The target is a plasmid stabilization system protein from Methylococcaceae.

Target sequence: MKFYFHPQAREELEQAIQFYKSQQAGLEKRFLEAVDDAITRVCRNPLIYRKIDESARKCRLLHFPYAVIFRLASEQIEIVAIMHIRRQPDYWKNRK

Starting nanobody, numbered sequentially along the chain: QVQLQESGGGLVQAGGSLRLSCAASGRTDNLKGMGWYRQAPGKERELVATIILRIFTLYADSVRGRFTIARDNAKNTVYLQMNSLNPEDTAVYYCNAKDRGESPGDSPEYWGQGTQVTVSS

Here is the predicted structure of the unmutated complex.
């Protein structure tokens, strides 16, 4: 299944990459691989992830304190947020 | 199931430029990343540049600002524009593609045959 990023989700991913790069060289690559793994799992079988509101669903990353927030829209996956799990759980809900 | 066809290598003077290309064919629907690695004689293969999630690029520190990776998704082709080349860039350059696989934990990789880049002083 195809996917695309909401612009604000892309910004969040870019910010997280810069953070992990500043913490340790190579850590940003591991983070990106974890995001890619999560998106791969979502694209393979999106309906196994329970809805967390009217349309959005959540998939946690392996090894990092982030989740992918996504919606199913017209046979595609919209990545709504790359959310740190300690953030306010609904800050992304007005992204369209 | 995926075949990678590389081109664009060669001999170039220091300060010059080359553009590598790698066309992917076969079952490309599940590709999650494409990029370039290089291996100089007596050294380990190292990442040069990769593009993942269709939009995020990672570069080795040694090439940042000089090399640019781009992907043409319609053609399943990835390009490496190499500018300001120096003799330390001399290596065999390999195209790499990573497949999502069909099962958890299954993430096949595909490699091109390699193309030689030689930078003379």
């Amino acid at each position: 299944m195809k996917f695309y990023f909401h612009p604000q989700a892309r910004e969040e991913l870019e910010q997280a990459i810069q953070f992990y790069k500043s913490q340790q060289a190579g850590l940003e690559k591991r983070f990106l691989e974890a995001v890619d793994d999560a998106i791969t799992r979502v694209c393979r079988n999106p309906l196994i992830y329970r809805k967390i509101d009217e349309s959005a669903r959540k998939c946690r990353l392996l090894h990092f304190p982030y989740a992918v927030i996504f919606r199913l829209a017209s046979e595609q996956i919209e990545i709504v947020a790359i959310m740190h799990i300690r953030r306010q759980p609904d800050y992304w809900k007005n992204r369209k | 199931q995926v075949q990678l066809q590389e081109s664009g290598g060669g001999l170039v003077q220091a300060g010059g430029s080359l553009r590598l290309s790698c066309a992917a064919s076969g079952r490309t629907d599940n590709l999650k990343g494409m990029g370039w690695y290089r291996q100089a004689p007596g050294k380990e293969r190292e990442l040069v540049a990769t593009i993942i999630l269709r939009i995020f690029t990672l570069y080795a520190d040694s090439v940042r600002g000089r090399f640019t990776i781009a992907r043409d998704n319609a053609k399943n082709t990835v390009y490496l524009q190499m500018n300001s080349l120096n003799p330390e860039d001399t290596a065999v350059y390999y195209c790499n593609a990573k497949d999502r696989g069909e099962s958890p934990g299954d993430s096949p990789e595909y490699w091109g045959q390699g193309t030689q880049v030689t930078v003379s002083s």

All structures and binding changes here are computed predictions, not measurements.

## Design 1: I52->W and R54->M

With I52->W and R54->M, affinity for the target will probably stay put. These CDR2 substitutions add an aromatic ring and remove a positive charge, but the nanobody cannot be placed reliably on the target before or after, so there are no contacts to compare. The starting sequence remains the reference, the best design so far.

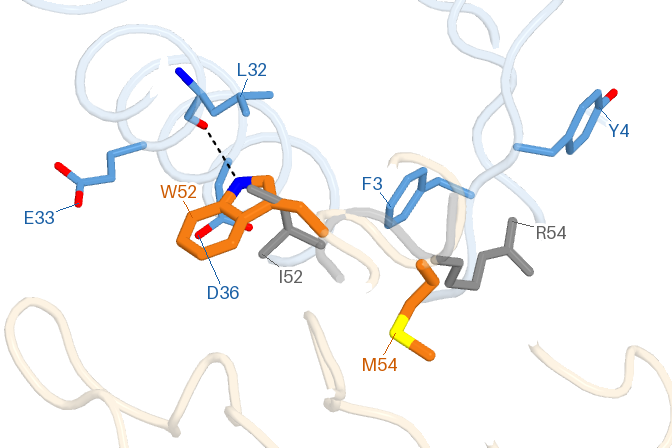
I52->W and R54->M near target F3, L32, E33 and D36, with old side chains gray, new ones orange and target residues blue. The close-ups each come from a single predicted structure, whose polar contacts are dashed; the text follows the consensus of the predictions, so the two can differ.

## Design 2: L31->I

The predicted effect of L31->I on binding is negligible. Moving a branch in this CDR1 side chain leaves the binding mode unresolved, and the reference stands.

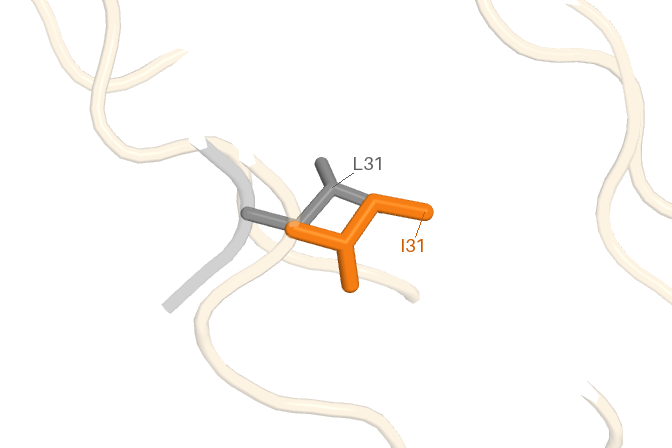
L31->I, with no target residue near enough to show.

## Design 3: K32->R and L53->V

The mutant with K32->R and L53->V shows enhanced predicted binding. A credible pose emerges, in which CDR1's R32 lies against target E33 and D36 and forms a salt bridge with D36. Arginine's broad, charged tip plausibly suits this acidic stretch of helix. V53, in CDR2, makes no consistent contact, but the pair shares the credit and enters the new reference.

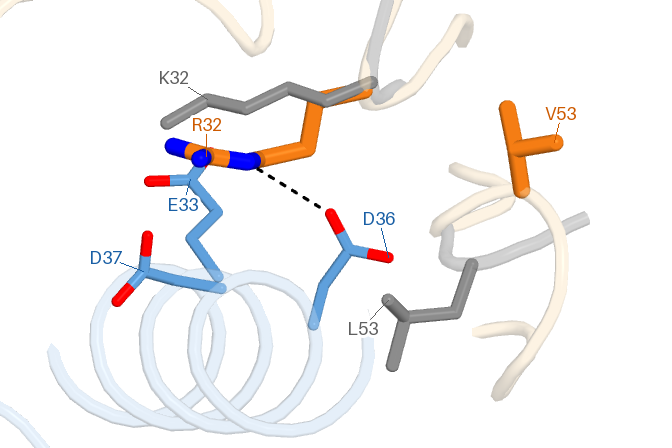
K32->R and L53->V by target E33, D36 and D37, with the old binder overlaid on the new pose.

## Design 4: R54->F and L58->W

With R54->F and L58->W, affinity will probably decrease. In the reference's CDR2, R54 touches target F3, pairs with D36 and hydrogen-bonds to T40, while binder L58 rests on target E28, K29 and L32. The variant has no dependable pose. Lost polar bonds or crowding by tryptophan could be responsible, and neither substitution is kept.

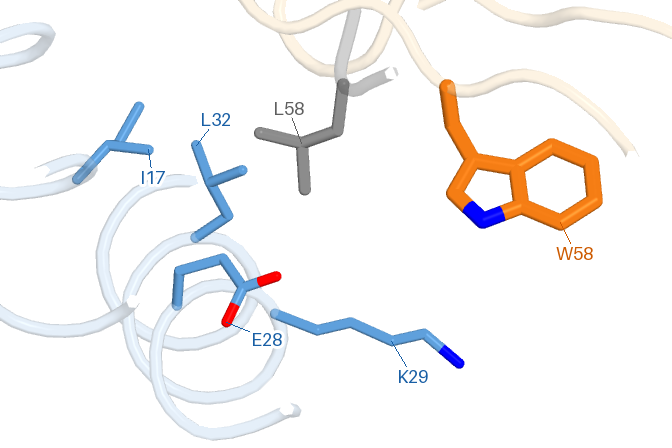
L58->W among target I17, E28, K29 and L32.

## Design 5: R32->H

The computed effect of R32->H is unfavorable. Histidine still touches target D36, but a hydrogen bond replaces the salt bridge, and packing against target E33 disappears. Binder R54 also loses its bonds to target D36 and T40, although binder L47 gains contact with target K29. The site seems to prefer arginine's reach and charge, so R32 stays.

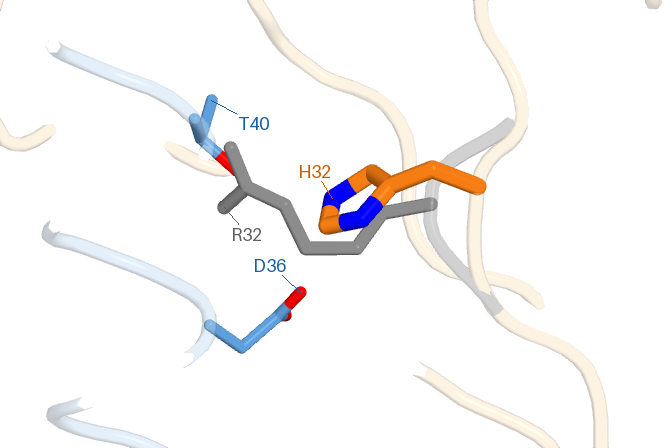
R32->H beside target D36 and T40, with the old binder overlaid on the new pose.

## Design 6: T50->L and I52->M

The mutant with T50->L and I52->M is predicted to bind more tightly. In CDR2, T50 only grazes target K29, whereas leucine packs against it. Methionine keeps isoleucine's contacts with target L32 and D36 and adds E33. Charged residues have nonpolar stems, which these longer side chains may cover better.

Binder Y59 also gains a backbone hydrogen bond to target K21, while binder K98 comes near the like charge of target K29. Both substitutions join the reference.

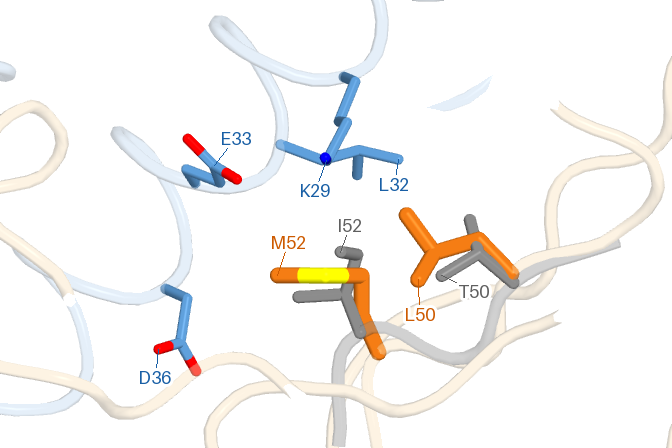
T50->L and I52->M against target K29, L32, E33 and D36.

## Design 7: L50->Y and L58->E

With L50->Y and L58->E, affinity will probably fall sharply. Tyrosine gives up leucine's contact with target K29, and glutamate trades packing on target E28, K29 and L32 for likely repulsion from E28. Binder Y37, F56 and Y59 also lose contacts. A new salt bridge from binder R32 to target E33 apparently cannot compensate, and both leucines stay.

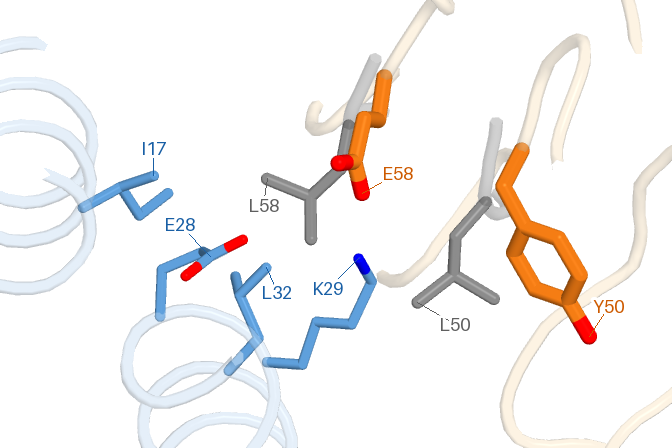
L50->Y and L58->E near target I17, E28, K29 and L32.

## Design 8: F56->L and R100->S

The modelled effect of F56->L with R100->S is unfavorable. CDR2's F56 sits against target E14, I17 and L32, while leucine settles against F5, L32, V35 and D36. In CDR3, serine loses arginine's salt bridge to target D36. Binder I55 also loses its backbone hydrogen bond to target R10. Either the repacking or the missing charge could matter, and the pair is dropped.

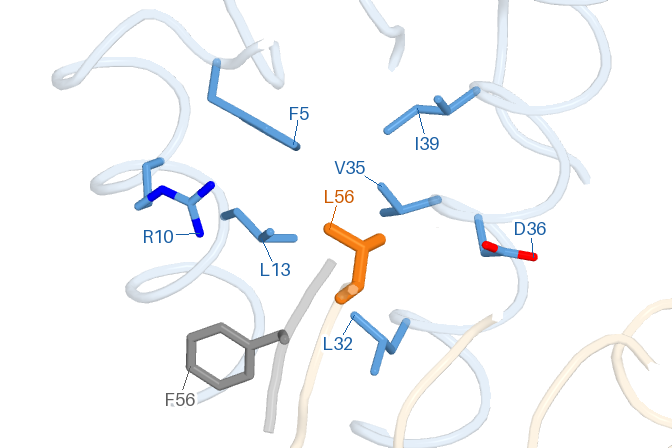
F56->L among target residues including F5, L32, V35 and D36.

## Design 9: M52->I and P104->H

The mutant with M52->I and P104->H shows diminished predicted binding. Of methionine's target partners L32, E33 and D36, isoleucine keeps only D36. In CDR3, histidine loses proline's packing against target D37 and L62. Both positions shed contacts, so neither can be singled out, and the reference holds.

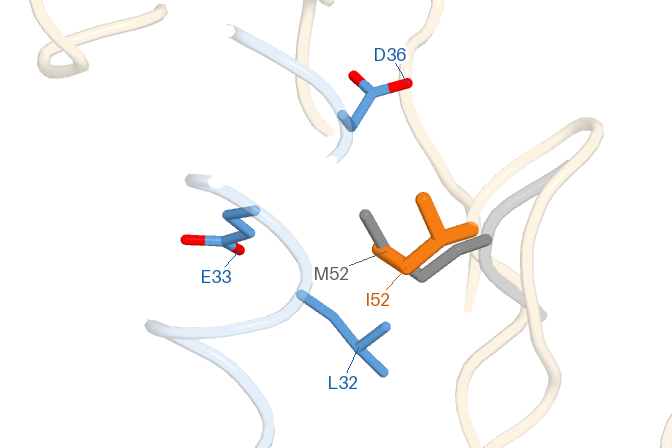
M52->I beside target L32, E33 and D36.

## Design 10: E109->D

With E109->D, affinity is expected to drop steeply. Both acids form a salt bridge from CDR3 to target K29, so that contact alone does not explain the result. Elsewhere, binder L58 loses its packing on target K29, and binder Y59 its backbone bond to target K21. Perhaps the shorter acid holds its bridge at the expense of the surrounding fit. E109 is retained.

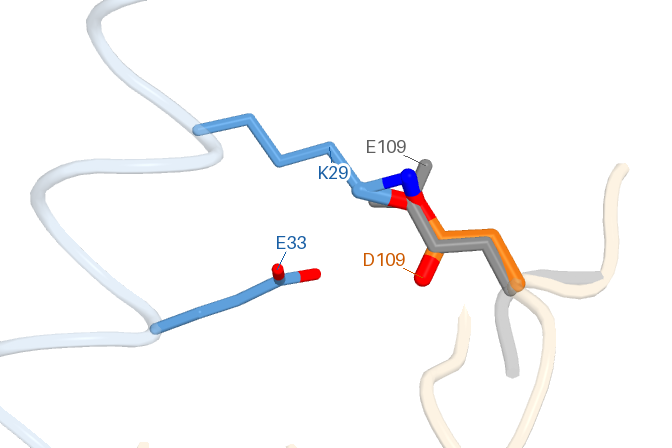
E109->D near target K29 and E33, with the old binder overlaid on the new pose.

## Design 11: R32->F and R54->G

The predicted effect of R32->F with R54->G is strongly unfavorable. Both arginines form salt bridges with target D36 in the reference, which neither replacement can do, and the variant has no convincing pose. This suggests that positive charge around target D36 helps anchor the nanobody, though glycine may also loosen CDR2. Both arginines stay.

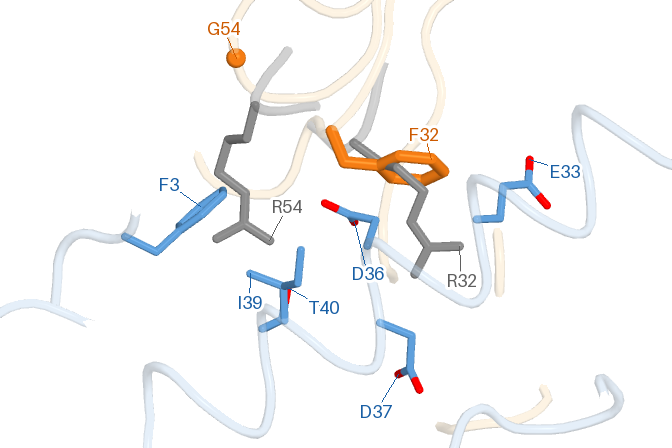
R32->F and R54->G overlaid on the reference pose, near target F3, E33, D36 and T40.

## Design 12: L58->N and Y59->V

The mutant with L58->N and Y59->V is predicted to bind much more weakly, and its placement becomes uncertain. Polar asparagine is probably a poor substitute for leucine against target E28, K29 and L32. Binder Y59 meets target K21 through a backbone hydrogen bond, so valine's part is harder to judge. Neither is adopted.

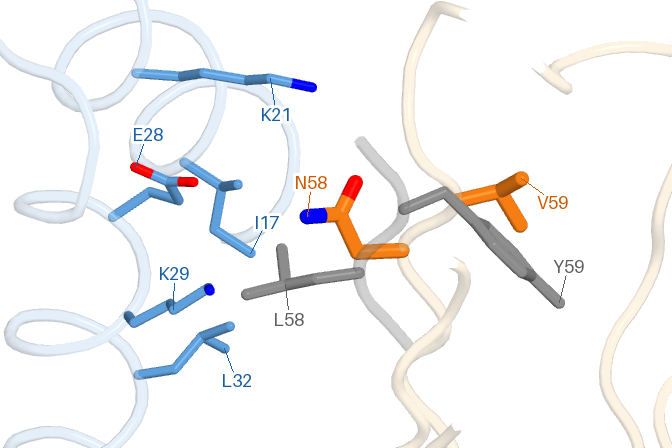
L58->N and Y59->V near target I17, K21, E28, K29 and L32.

## Design 13: F56->W and L58->F

With F56->W and L58->F, affinity will probably decrease greatly. Both original side chains lean on target L32, and enlarging them together leaves no reliable pose. Since the replacements are still hydrophobic, size or shape is the likelier problem. The reference is unchanged.

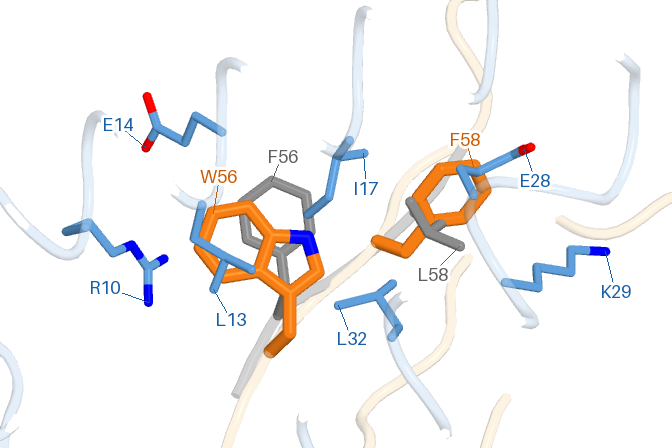
F56->W and L58->F among target residues including E14, I17, E28, K29 and L32.

## Design 14: V53->L

The computed effect of restoring leucine through V53->L is unfavorable. Valine has no lasting contact, whereas leucine reaches target F3, F5, L32 and D36. However, the pose shifts: binder R32 loses its packing on target E33, and binder Y37 and L50 let go of target K29. Even with new contacts from binder L47 and I55, the exchange appears to cost more than it returns, so V53 stays.

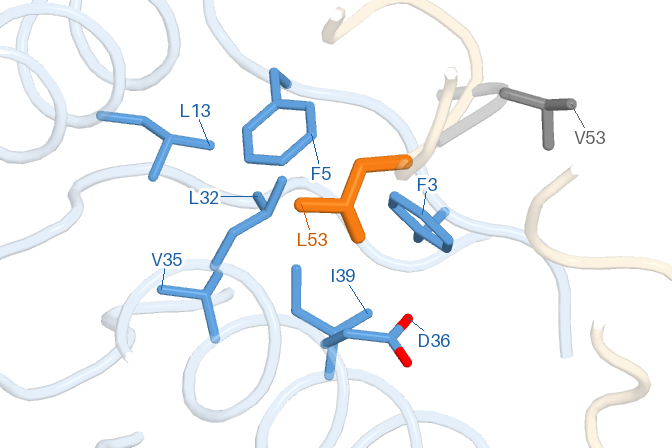
V53->L near target F3, F5, L32 and D36, with the old binder overlaid on the new pose.

## Design 15: K98->V

The K98->V mutant shows greatly enhanced predicted binding. This CDR3 lysine forms a salt bridge with target E33 but also sits near the positive target K29. Valine keeps the packing against E33 and removes both charge interactions, so relief from repulsion may outweigh the lost bridge.

The gain comes even though binder P104 leaves target D37 and L62, and binder E109 approaches the like charge of target E33. V98 enters the reference.

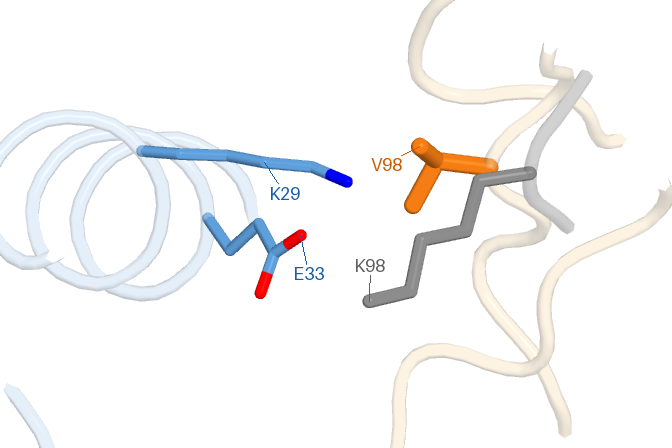
K98->V beside target K29 and E33.

## Design 16: L50->I

With L50->I, affinity will probably stay about level. Both isomers pack against target K29, suggesting that either aliphatic shape serves. Binder R54 gains a hydrogen bond to target T40 without evident benefit, and the reference keeps L50.

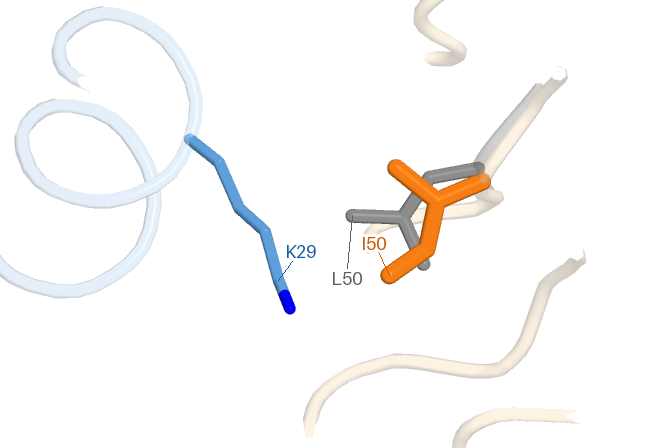
L50->I beside target K29.

## Design 17: L50->I and S107->K

The modelled effect of L50->I with S107->K is strongly unfavorable. Isoleucine again rests on target K29 and is neutral alone, which points to S107->K in CDR3. Serine only brushes target E33 and lysine finds no stable partner, so the contacts leave the size of the loss unexplained. Neither is kept.

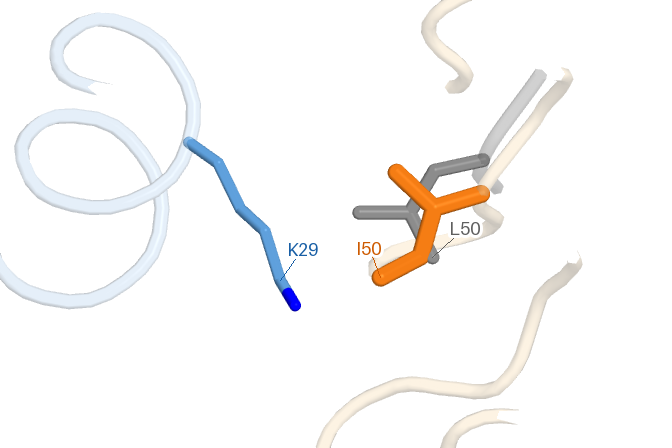
L50->I and its target neighbor K29.

## Design 18: R32->K and L58->H

The mutant with R32->K and L58->H shows greatly diminished predicted binding. Lysine preserves the salt bridge to target D36 but loses arginine's packing on target E33 and hydrogen bond to its backbone. Histidine leaves target E28, K29 and L32 for I17, and binder M52 and F56 also lose packing. Either substitution could drive the decline, and the reference stands.

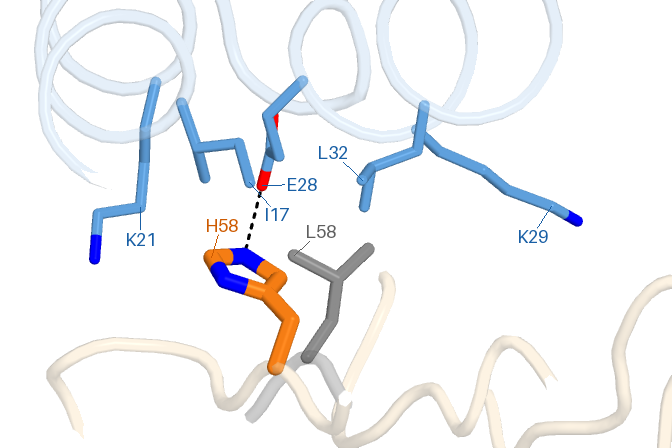
L58->H among target I17, K21, E28, K29 and L32.

## What the predictions favor

The best design overall is design 15, carrying K32->R, T50->L, I52->M, L53->V and K98->V. It has a confidently modelled interface and is predicted to bind far better than the start.

Final sequence: QVQLQESGGGLVQAGGSLRLSCAASGRTDNLRGMGWYRQAPGKERELVALIMVRIFTLYADSVRGRFTIARDNAKNTVYLQMNSLNPEDTAVYYCNAVDRGESPGDSPEYWGQGTQVTVSS

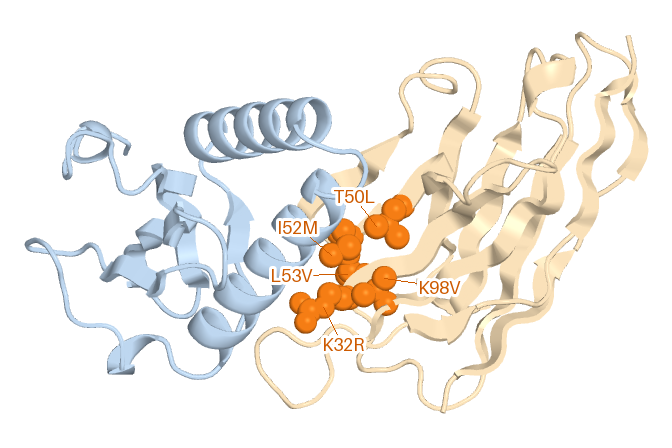
The final complex, with the target pale blue, the binder pale orange and the substituted side chains as orange spheres.

The predictions favor a binder that matches the changing chemistry of the target helix from E28 to T40. At acidic target D36, they favor arginines at binder positions 32 and 100, with R54 nearby against target F3. At target K29, they favor a full-length glutamate at 109, a hydrogen bond from framework Y37, leucine or isoleucine at 50, and neutral valine over lysine at 98.

Around target L32, the preferred binder side chains are hydrophobic: M52, F56 and L58. Backbone hydrogen bonds link binder I55 and Y59 to target R10 and K21, respectively, and binder D61 adds a salt bridge to K21. Position 53 does better as a valine that stays clear of the target than as a leucine that reaches it.

The predictions argue against histidine at 32, aspartate at 109 and probably lysine at 107. Every design that replaces L58, whether with an aromatic, polar or acidic residue, also fares worse, although each carries a second substitution that may share the blame.